Notebook: variants of a nanobody against acyl carrier protein

The target is an acyl carrier protein from an Eisenbacteria bacterium.

Target sequence: MDDVLTQQVFSALAKVKPGVGEGLTAERTLESLGLDSLDTITLLFELEDQVGVSIPDEEARSARTVGDVIECIRRLKRVVAAGP

Starting nanobody sequence: QVQLVESGGGLVQAGGSLRLACIASGRTSDIFAVAWFRQAPGKEREFVAAIRWRGTRTYYGESVKGRFTISRDNAKNTVYLQMNRLKPEDTAVYFCAAVVVQRDEYGGEYLDSFWGQGTQVTVSS

In silico complex, binder last:
């Protein structure tokens, strides 16, 4: 597993919604953490800044859980690492 | 603290265009991103578009993709929403929101949001 990526996502969530870090797991929905649509878009921007990948609009809108976000970024990093 | 004022709303016939502006004041150097939302009577607030304050990244809501364009002029602290091929379904109050970088007393960063009062857009058939 990529523990660094999970920590990056958790860190970004804490930046977007201060105080969310208690009980944060991959199974939590973004809605259950209290993130509204603005928070979600903000999170995606922050993650793109931290990780250096561009998240496609469809994937950004389809992510429902913290785990969905982690897996989306992991997949995008694999594509970049594989090269052309 | 950031204050936002929307302008450019009004009445327009279907097929027409409007350009909304969201003018920011206050601590504008700390703006991270700006977004537009809209709310029609009896409906939930709907995401319209968002733009990073730095760089070129944007996001659009599915119902407006291809018709609306978000842009910014950092020198004027303003974000624009160009709305083309307007439909009666676009009738709503449009709100802008700014996401701002804040720092706590330990030097940690967090993101906060500030909302404008909204501007009415009415598209007649």
């Amino acid at each position: 597993m990529d523990d660094v990526l999970t920590q990056q996502v958790f860190s970004a969530l804490a930046k977007v919604k201060p105080g969310v870090g208690e009980g944060l797991t991959a199974e939590r929905t973004l809605e259950s953490l209290g993130l509204d649509s603005l928070d979600t878009i903000t999170l995606l921007f922050e993650l793109e800044d931290q990780v250096g990948v561009s998240i496609p609009d469809e994937e950004a809108r389809s992510a429902r859980t913290v785990g969905d976000v982690i897996e989306c970024i992991r997949r995008l990093k694999r594509v970049v690492a594989a090269g052309p | 603290q950031v204050q936002l004022v929307e302008s450019g709303g009004g009445l327009v016939q279907a097929g027409g265009s409007l350009r909304l502006a969201c003018i920011a004041s206050g601590r504008t150097s700390d703006i991270f991103a700006v977004a537009w939302f809209r709310q029609a009577p009896g409906k939930e607030r709907e995401f319209v578009a968002a733009i990073r304050w730095r760089g070129t990244r944007t996001y659009y809501g599915e119902s407006v993709k291809g018709r609306f364009t978000i842009s910014r002029d950092n020198a004027k602290n303003t974000v624009y929403l160009q709305m083309n091929r307007l439909k009666p379904e676009d009738t709503a109050v449009y709100f802008c929101a700014a996401v701002v970088v804040q720092r706590d007393e330990y030097g940690g960063e967090y993101l906060d949001s500030f909302w404008g009062q909204g501007t009415q857009v009415t598209v007649s058939s």

Structures and binding effects in these notes are all computed predictions; none has been measured. Residues are numbered sequentially along each chain, not by an antibody scheme.

1. The first variant carries three edits to the starting design, which is the current lead: Phe32 to Leu in CDR1, and Arg57 to Ala and Tyr59 to Phe in CDR2. Phe32 lies against the target's Thr42, Phe45 and Glu46. Arg57 forms salt bridges with the target's Glu48 and Asp57 and hydrogen-bonds through its side chain to the backbone of Ile55. Tyr59 covers Ile41, Leu44, Phe45 and Asp57 and hydrogen-bonds to Glu48. Predicted binding is far weaker, and the lead stays. Leu32 keeps only marginal contact, Ala57 touches just Phe45, and Phe59 holds its greasy contacts without the hydrogen bond. Lost charge pairing at 57 may contribute, but the three edits cannot be separated here.

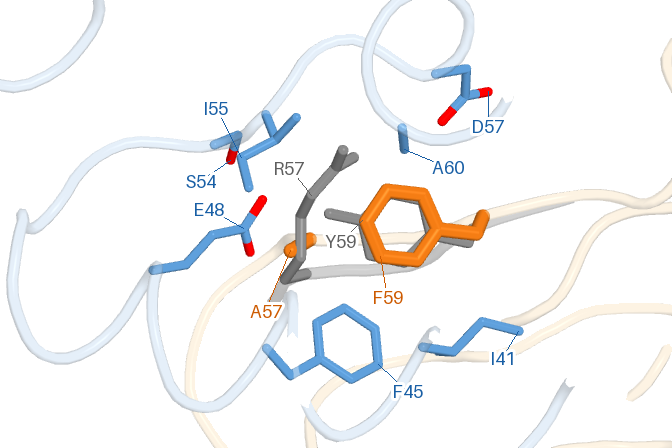
Close-up of Tyr59 to Phe and Arg57 to Ala, with the old side chains in gray, the new ones in orange and target residues including Phe45, Glu48, Ile55 and Asp57 in blue. Only one of the repeated predictions is pictured each time, with dashes for its possible hydrogen bonds; the text goes by what most predictions agree on, which may be fewer bonds.

2. The next variant has one edit, Arg52 to Gly in CDR2. Arg52 rests on the target's Phe45 and forms a salt bridge with Asp49. Predicted binding is about the same, so the lead is unchanged. Gly52 has no side chain to offer and only grazes Phe45. The interface apparently does not depend heavily on this salt bridge.

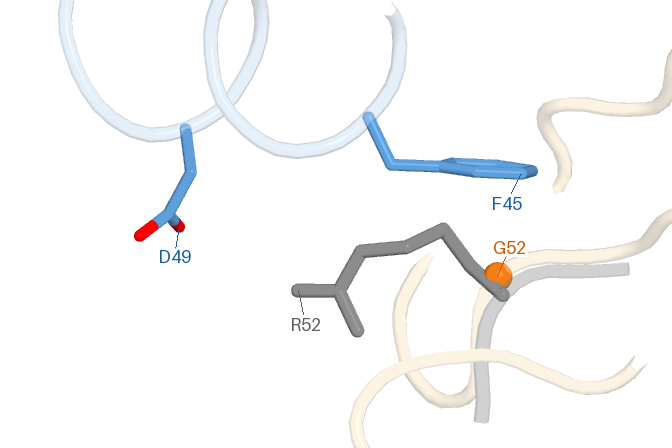
Close-up of Arg52 to Gly beside the target's Phe45 and Asp49.

3. This variant makes a single edit in CDR1, Phe32 to Leu. In the current lead, Phe32 touches the target's Thr42, Phe45 and Glu46. The edit alone is predicted to impair binding severely, and it is not kept. The model gives no reliable placement for the variant, so its contacts cannot be described. Leu is greasy too, but smaller and without an aromatic ring, which may be why it cannot stand in for Phe.

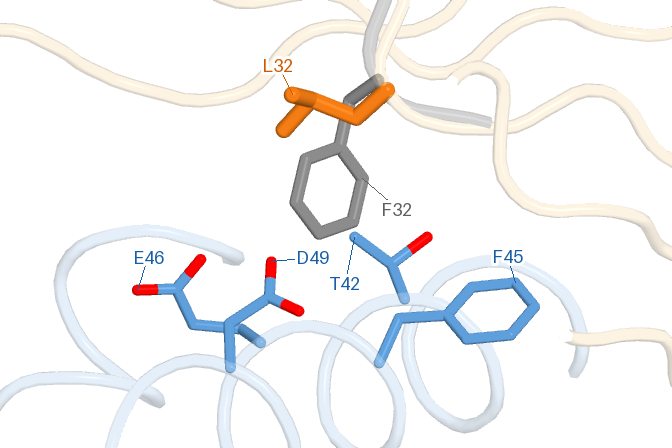
Close-up of Phe32 to Leu, laid onto the earlier design's pose, near the target's Thr42, Phe45, Glu46 and Asp49.

4. Two edits come together here: Tyr59 to Ile in CDR2 and Glu109 to Tyr in CDR3. Tyr59 touches the target's Ile41, Leu44, Phe45 and Asp57 and hydrogen-bonds to Glu48, while Glu109 forms a salt bridge with Lys15. The pair is predicted to improve binding and becomes the current lead. Ile59 keeps Ile41, Phe45 and Asp57. Tyr109 now lies on Lys15 and Glu46 and hydrogen-bonds to Glu46, and Leu111 also gains contact with Glu46. Replacing an acidic residue near Glu46 with a neutral aromatic one may help, though the two edits are not isolated.

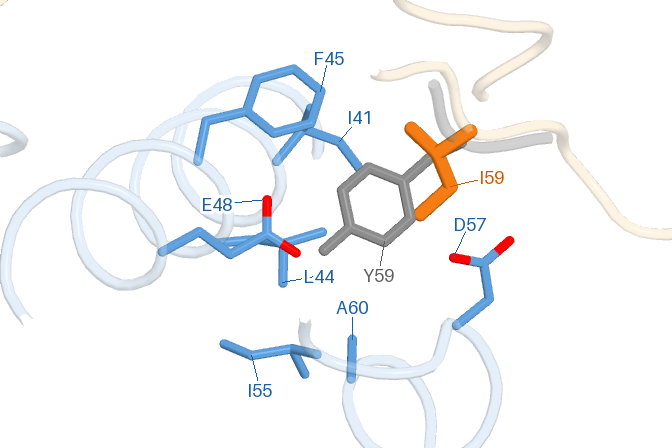
Close-up of Tyr59 to Ile, with the target's Ile41, Phe45, Glu48 and Asp57 among the residues drawn.

5. The edits are Ile59 to His in CDR2 and Ser113 to Met in CDR3. Ile59 sits against the target's Ile41, Phe45 and Asp57; Ser113 makes only slight contact with Leu38. The variant is predicted to bind much more weakly, and the lead stays. Neither new side chain is placed reliably, so the contacts offer no explanation and the loss cannot be assigned to one edit.

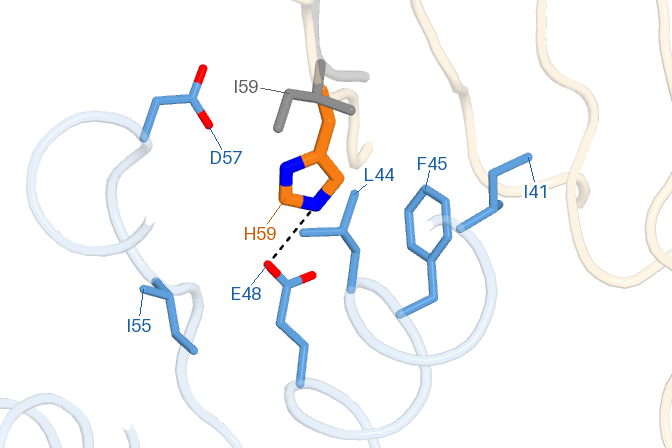
Close-up of Ile59 to His, with the target's Ile41, Phe45 and Asp57 among the residues drawn.

6. A single CDR2 edit follows, Arg52 to Lys. Arg52 touches the target's Phe45 and pairs with Asp49. Predicted binding is stronger, and Lys52 is carried forward in the current lead. Lys52 keeps both the Phe45 contact and the salt bridge, since it carries the same positive charge. Elsewhere, the backbone of the binder's Tyr60 gains a hydrogen bond to the target's Arg61. These small changes do not clearly account for the gain.

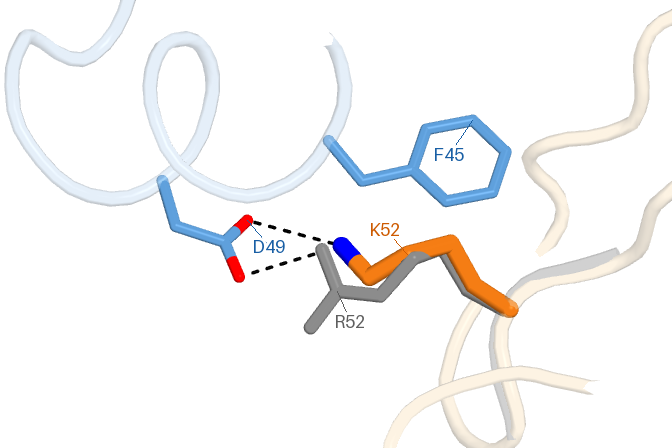
Close-up of Arg52 to Lys beside the target's Phe45 and Asp49.

7. This variant combines two CDR3 edits, Val99 to Ala and Tyr109 to Phe. Val99 touches the target's Leu38, and Tyr109 lies on Lys15 and Glu46 with a hydrogen bond to Glu46. A large loss is predicted, and neither edit is kept. Ala99 contacts Thr42 instead of Leu38, while Phe109 has only faint contact with Lys15. Leu111 shifts from Glu46 toward Val16. Ala offers less greasy surface and Phe lacks the hydroxyl group, so either edit could contribute.

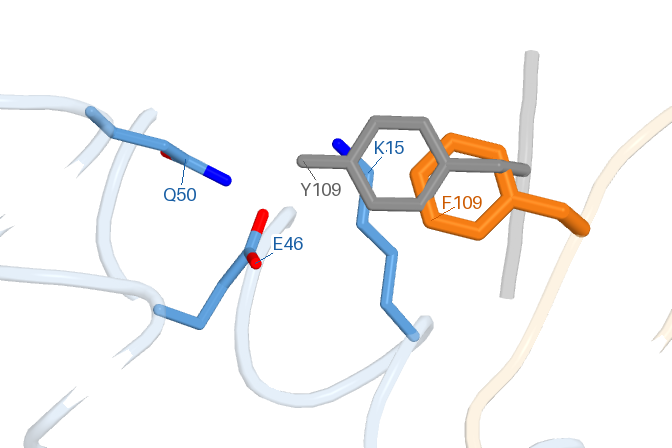
Close-up of Tyr109 to Phe near the target's Lys15, Glu46 and Gln50.

8. Here the only edit is Arg57 to Tyr in CDR2. Arg57 touches the target's Phe45, forms salt bridges with Glu48 and Asp57, and hydrogen-bonds through its side chain to the backbone of Ile55. The edit is predicted to impair binding, so Arg57 remains in the lead. Tyr57 reaches Phe45, Glu48 and Ser54 and keeps the bond to Ile55, but both of the salt bridges made by Arg57 are gone. Lys52 gains a salt bridge with Glu48, which is evidently not enough. A neutral ring probably cannot replace a positive charge between two acidic residues.

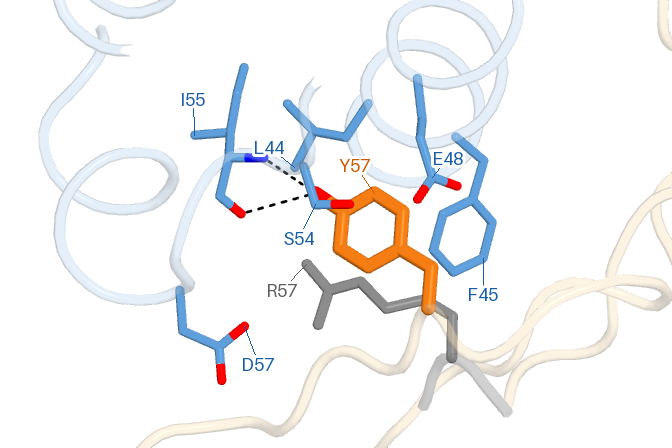
Close-up of Arg57 to Tyr, with the target's Phe45, Glu48, Ser54, Ile55 and Asp57 among the residues drawn.

9. Two CDR3 edits are paired: Tyr109 to Asp and Leu111 to Phe. Tyr109 touches the target's Lys15 and Glu46 and hydrogen-bonds to Glu46. Leu111 shares a backbone-to-backbone hydrogen bond with Lys15 and touches Thr42 and Glu46. Predicted binding is essentially level with the lead, which stays. Asp109 keeps contact with Lys15 but loses Glu46. Phe111 retains the backbone bond and spreads over Lys15, Val16, Thr42 and Glu46. The larger ring may offset what is lost at 109, though the pair does not prove it.

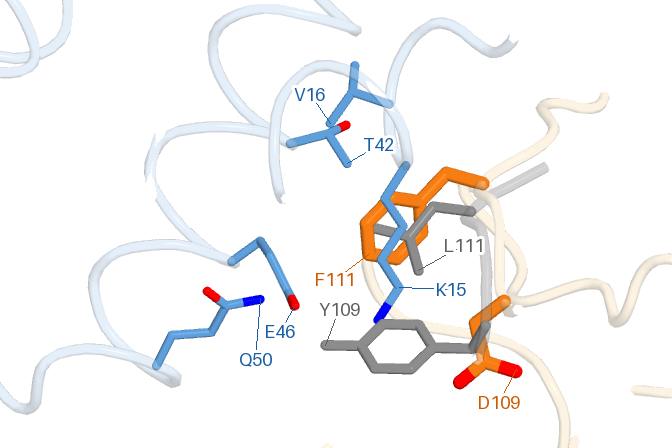
Close-up of Leu111 to Phe and Tyr109 to Asp, with the target's Lys15, Val16, Thr42 and Glu46 among the residues drawn.

10. This variant joins Phe32 to Asp in CDR1, Lys52 to Trp in CDR2 and Tyr109 to Gln in CDR3. Phe32 touches the target's Phe45 and Glu46, Lys52 touches Phe45 and pairs with Asp49, and Tyr109 contacts Lys15 and Glu46, with a hydrogen bond to the latter. Predicted binding is far weaker, and the lead holds. Asp32 sits close to Glu46, a residue of like charge. Trp52 touches Phe45 and Asp49 without a salt bridge, and Gln109 hardly meets Lys15. Repulsion at 32 is a plausible part of the loss, but not an isolated one.

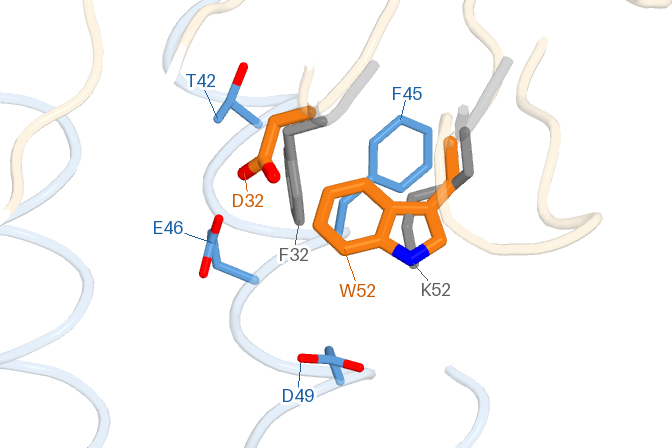
Close-up of Lys52 to Trp and Phe32 to Asp near the target's Thr42, Phe45, Glu46 and Asp49.

11. Three neighboring CDR3 edits are made: Tyr109 to Asp, Tyr110 to Trp and Leu111 to Gln. Tyr109 contacts the target's Lys15 and Glu46 and hydrogen-bonds to Glu46; Tyr110 touches Lys15 and Pro18; Leu111 touches Thr42 and Glu46 and shares the backbone bond with Lys15. The variant is predicted to bind more weakly, and the lead stays. Asp109 has little contact left, and Trp110 keeps only Pro18. Gln111 retains the backbone bond, touches Val16 and hydrogen-bonds to Thr42. Polar Gln may be a poorer cover than a greasy residue, but the edits remain entangled.

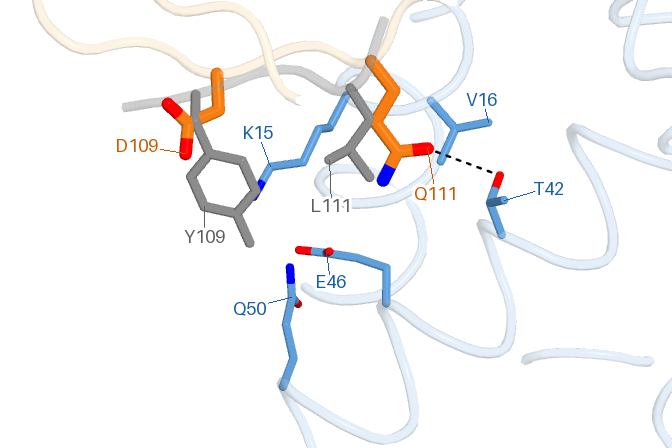
Close-up of Leu111 to Gln and Tyr109 to Asp, with the target's Lys15, Val16, Thr42 and Glu46 among the residues drawn.

12. The edits are Phe32 to Arg in CDR1, Arg57 to Val in CDR2 and Leu111 to Asn in CDR3. Phe32 touches the target's Phe45 and Glu46. Arg57 pairs with Glu48 and Asp57, and Leu111 touches Thr42 and Glu46 beside its backbone bond to Lys15. A large loss in binding is predicted, and the lead is unchanged. Arg32 forms salt bridges with Glu46 and Asp49, and Asn111 hydrogen-bonds to Glu46 and to the backbone of Lys15. Val57, however, has only weak contact with Phe45 and Glu48. The new polar links evidently do not make up for the combined losses, which may include Arg57's charge.

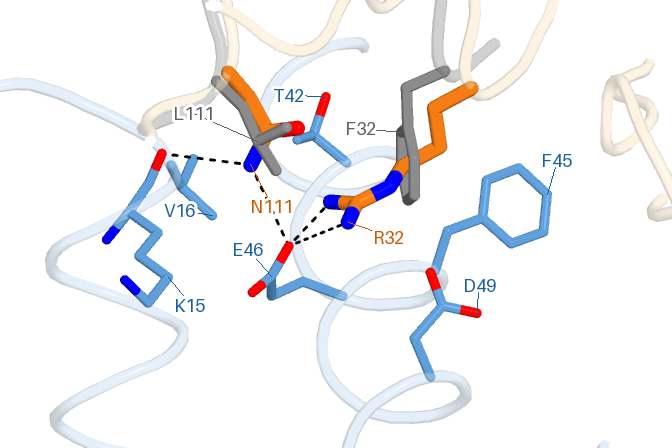
Close-up of Leu111 to Asn and Phe32 to Arg, with the target's Lys15, Thr42, Glu46 and Asp49 among the residues drawn.

13. One CDR2 edit, Ile59 to Tyr, is tested alone. Ile59 touches the target's Ile41, Phe45 and Asp57. The edit is predicted to weaken binding, so Ile59 stays in the lead. Yet Tyr59 contacts Ile41, Leu44, Phe45 and Asp57 and hydrogen-bonds to Glu48 and to the backbone of Ile55. Leu111 loses Glu46, but the contacts as a whole do not explain the result.

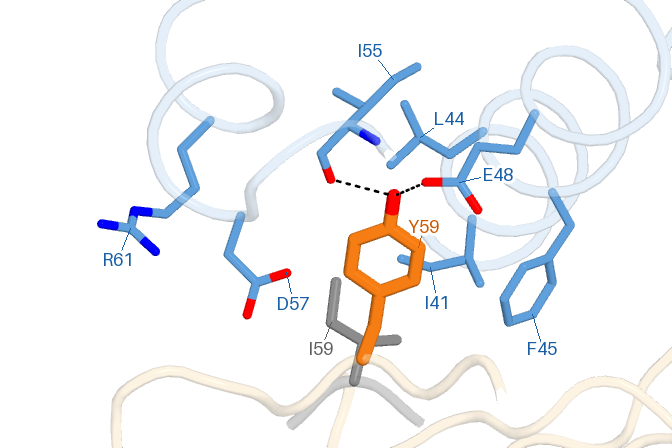
Close-up of Ile59 to Tyr, with the target's Ile41, Leu44, Phe45, Glu48 and Asp57 among the residues drawn.

14. Ile59 to Tyr in CDR2 is now combined with Val101 to Arg and Leu111 to Phe in CDR3. Ile59 touches the target's Ile41, Phe45 and Asp57, Val101 has no steady target contact, and Leu111 touches Thr42 and Glu46 beside its backbone bond to Lys15. Predicted binding is stronger, and all three edits enter the current lead. Tyr59 covers Ile41, Leu44, Phe45, Asp57 and Ala60. Arg101 forms a salt bridge with Glu46, and Phe111 spreads over Lys15, Val16, Thr42 and Glu46 with its backbone bond intact. The new charge pair and larger ring may both help, but their shares are unknown.

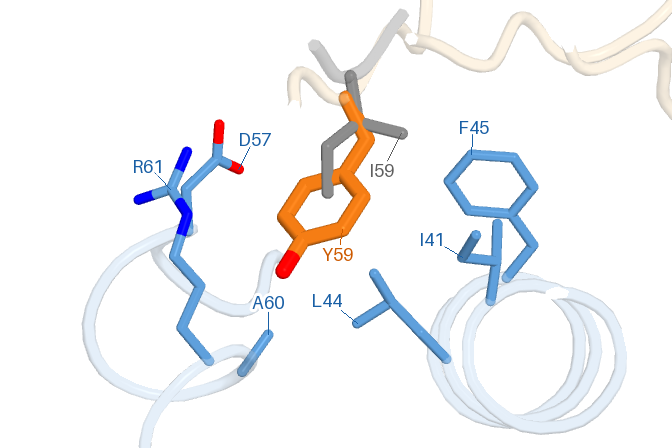
Close-up of Ile59 to Tyr, with the target's Ile41, Leu44, Phe45, Asp57 and Ala60 among the residues drawn.

15. Two adjacent CDR3 edits follow, Tyr110 to Asp and Phe111 to Ile. Tyr110 touches the target's Lys15 and Pro18; Phe111 covers Lys15, Val16, Thr42 and Glu46 and shares the backbone bond with Lys15. The variant is predicted to bind far more weakly, and the lead stays. Asp110 has no steady contact, and Ile111 keeps only Lys15 and Thr42, without the backbone bond. The loss of aromatic surface is a likely contributor, though the edits are not separated.

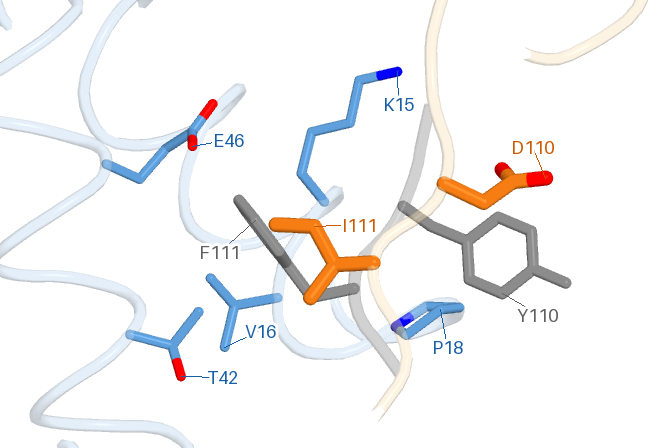
Close-up of Phe111 to Ile and Tyr110 to Asp near the target's Lys15, Val16, Pro18, Thr42 and Glu46.

16. This variant carries three CDR3 edits: Tyr110 to Gln, Phe111 to Leu and Ser113 to Asp. Tyr110 touches the target's Lys15 and Pro18, Phe111 covers Lys15, Val16, Thr42 and Glu46 beside its backbone bond to Lys15, and Ser113 only brushes Leu38. Binding is predicted to suffer a large loss, and none of the edits is kept. Gln110 has no steady contact, Leu111 keeps Lys15 and Val16 but not the backbone bond, and Asp113 rests on Leu38. Arg101 gains a salt bridge with Asp49, without rescuing the variant. Reduced contact at 110 and 111 may matter, but the blame cannot be divided.

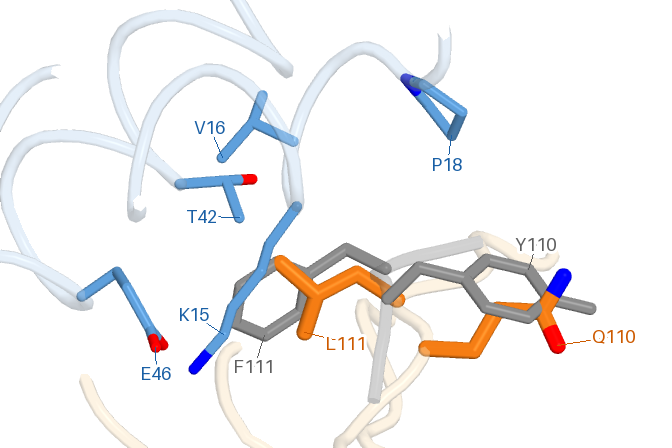
Close-up of Phe111 to Leu and Tyr110 to Gln near the target's Lys15, Val16, Pro18, Thr42 and Glu46.

The best design overall is the lead from the fourteenth variant. It differs from the starting nanobody by Arg52 to Lys, Val101 to Arg, Glu109 to Tyr and Leu111 to Phe; position 59 has returned to Tyr. Its predicted binding is far stronger than that of the starting design.

Final nanobody sequence: QVQLVESGGGLVQAGGSLRLACIASGRTSDIFAVAWFRQAPGKEREFVAAIKWRGTRTYYGESVKGRFTISRDNAKNTVYLQMNRLKPEDTAVYFCAAVVRQRDEYGGYYFDSFWGQGTQVTVSS

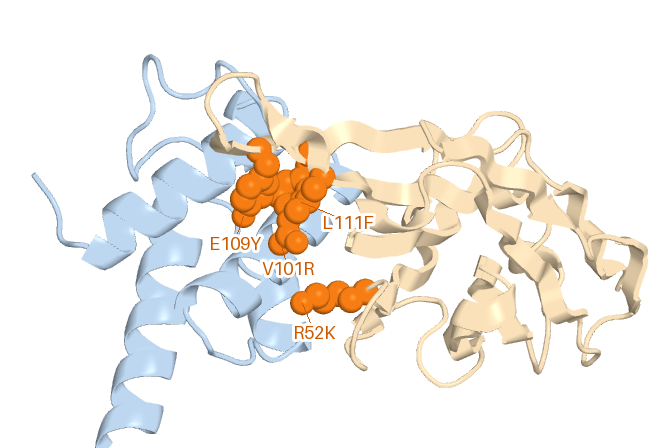
The whole final complex, with the target in pale blue, the binder in pale orange and the side chains that differ from the start as orange spheres.

What this target wants from a binder, as far as the predictions show, is greasy and aromatic surface over Ile41, Thr42 and Phe45, with positive charge facing the acidic residues around them. The clearest positions are 32 and 57. Phe is favored at 32: Leu alone brings a large predicted loss, and Asp and Arg appear only in variants that fare as badly. Arg is favored at 57, opposite Glu48 and Asp57: Tyr alone is worse, and Ala and Val occur only in much weaker combinations.

At 52, Lys is favored over Arg, yet Gly costs the starting design almost nothing, so the salt bridge with Asp49 looks helpful rather than essential. Position 59 depends on its surroundings. Ile is favored over Tyr in one lead, but Tyr belongs to the best design.

In CDR3, the predictions favor Tyr109 and Tyr110 near Lys15, a broad Phe at 111, and Arg101 facing Glu46. This support is less certain because every edit there was tested in company. Asp109 is tolerated alongside Phe111, and Leu111 served in earlier leads. Cautions are to avoid acidic residues near Glu46, small or polar replacements for the aromatic residues at 32 and 110, and changes at 111 that give up its backbone bond to Lys15.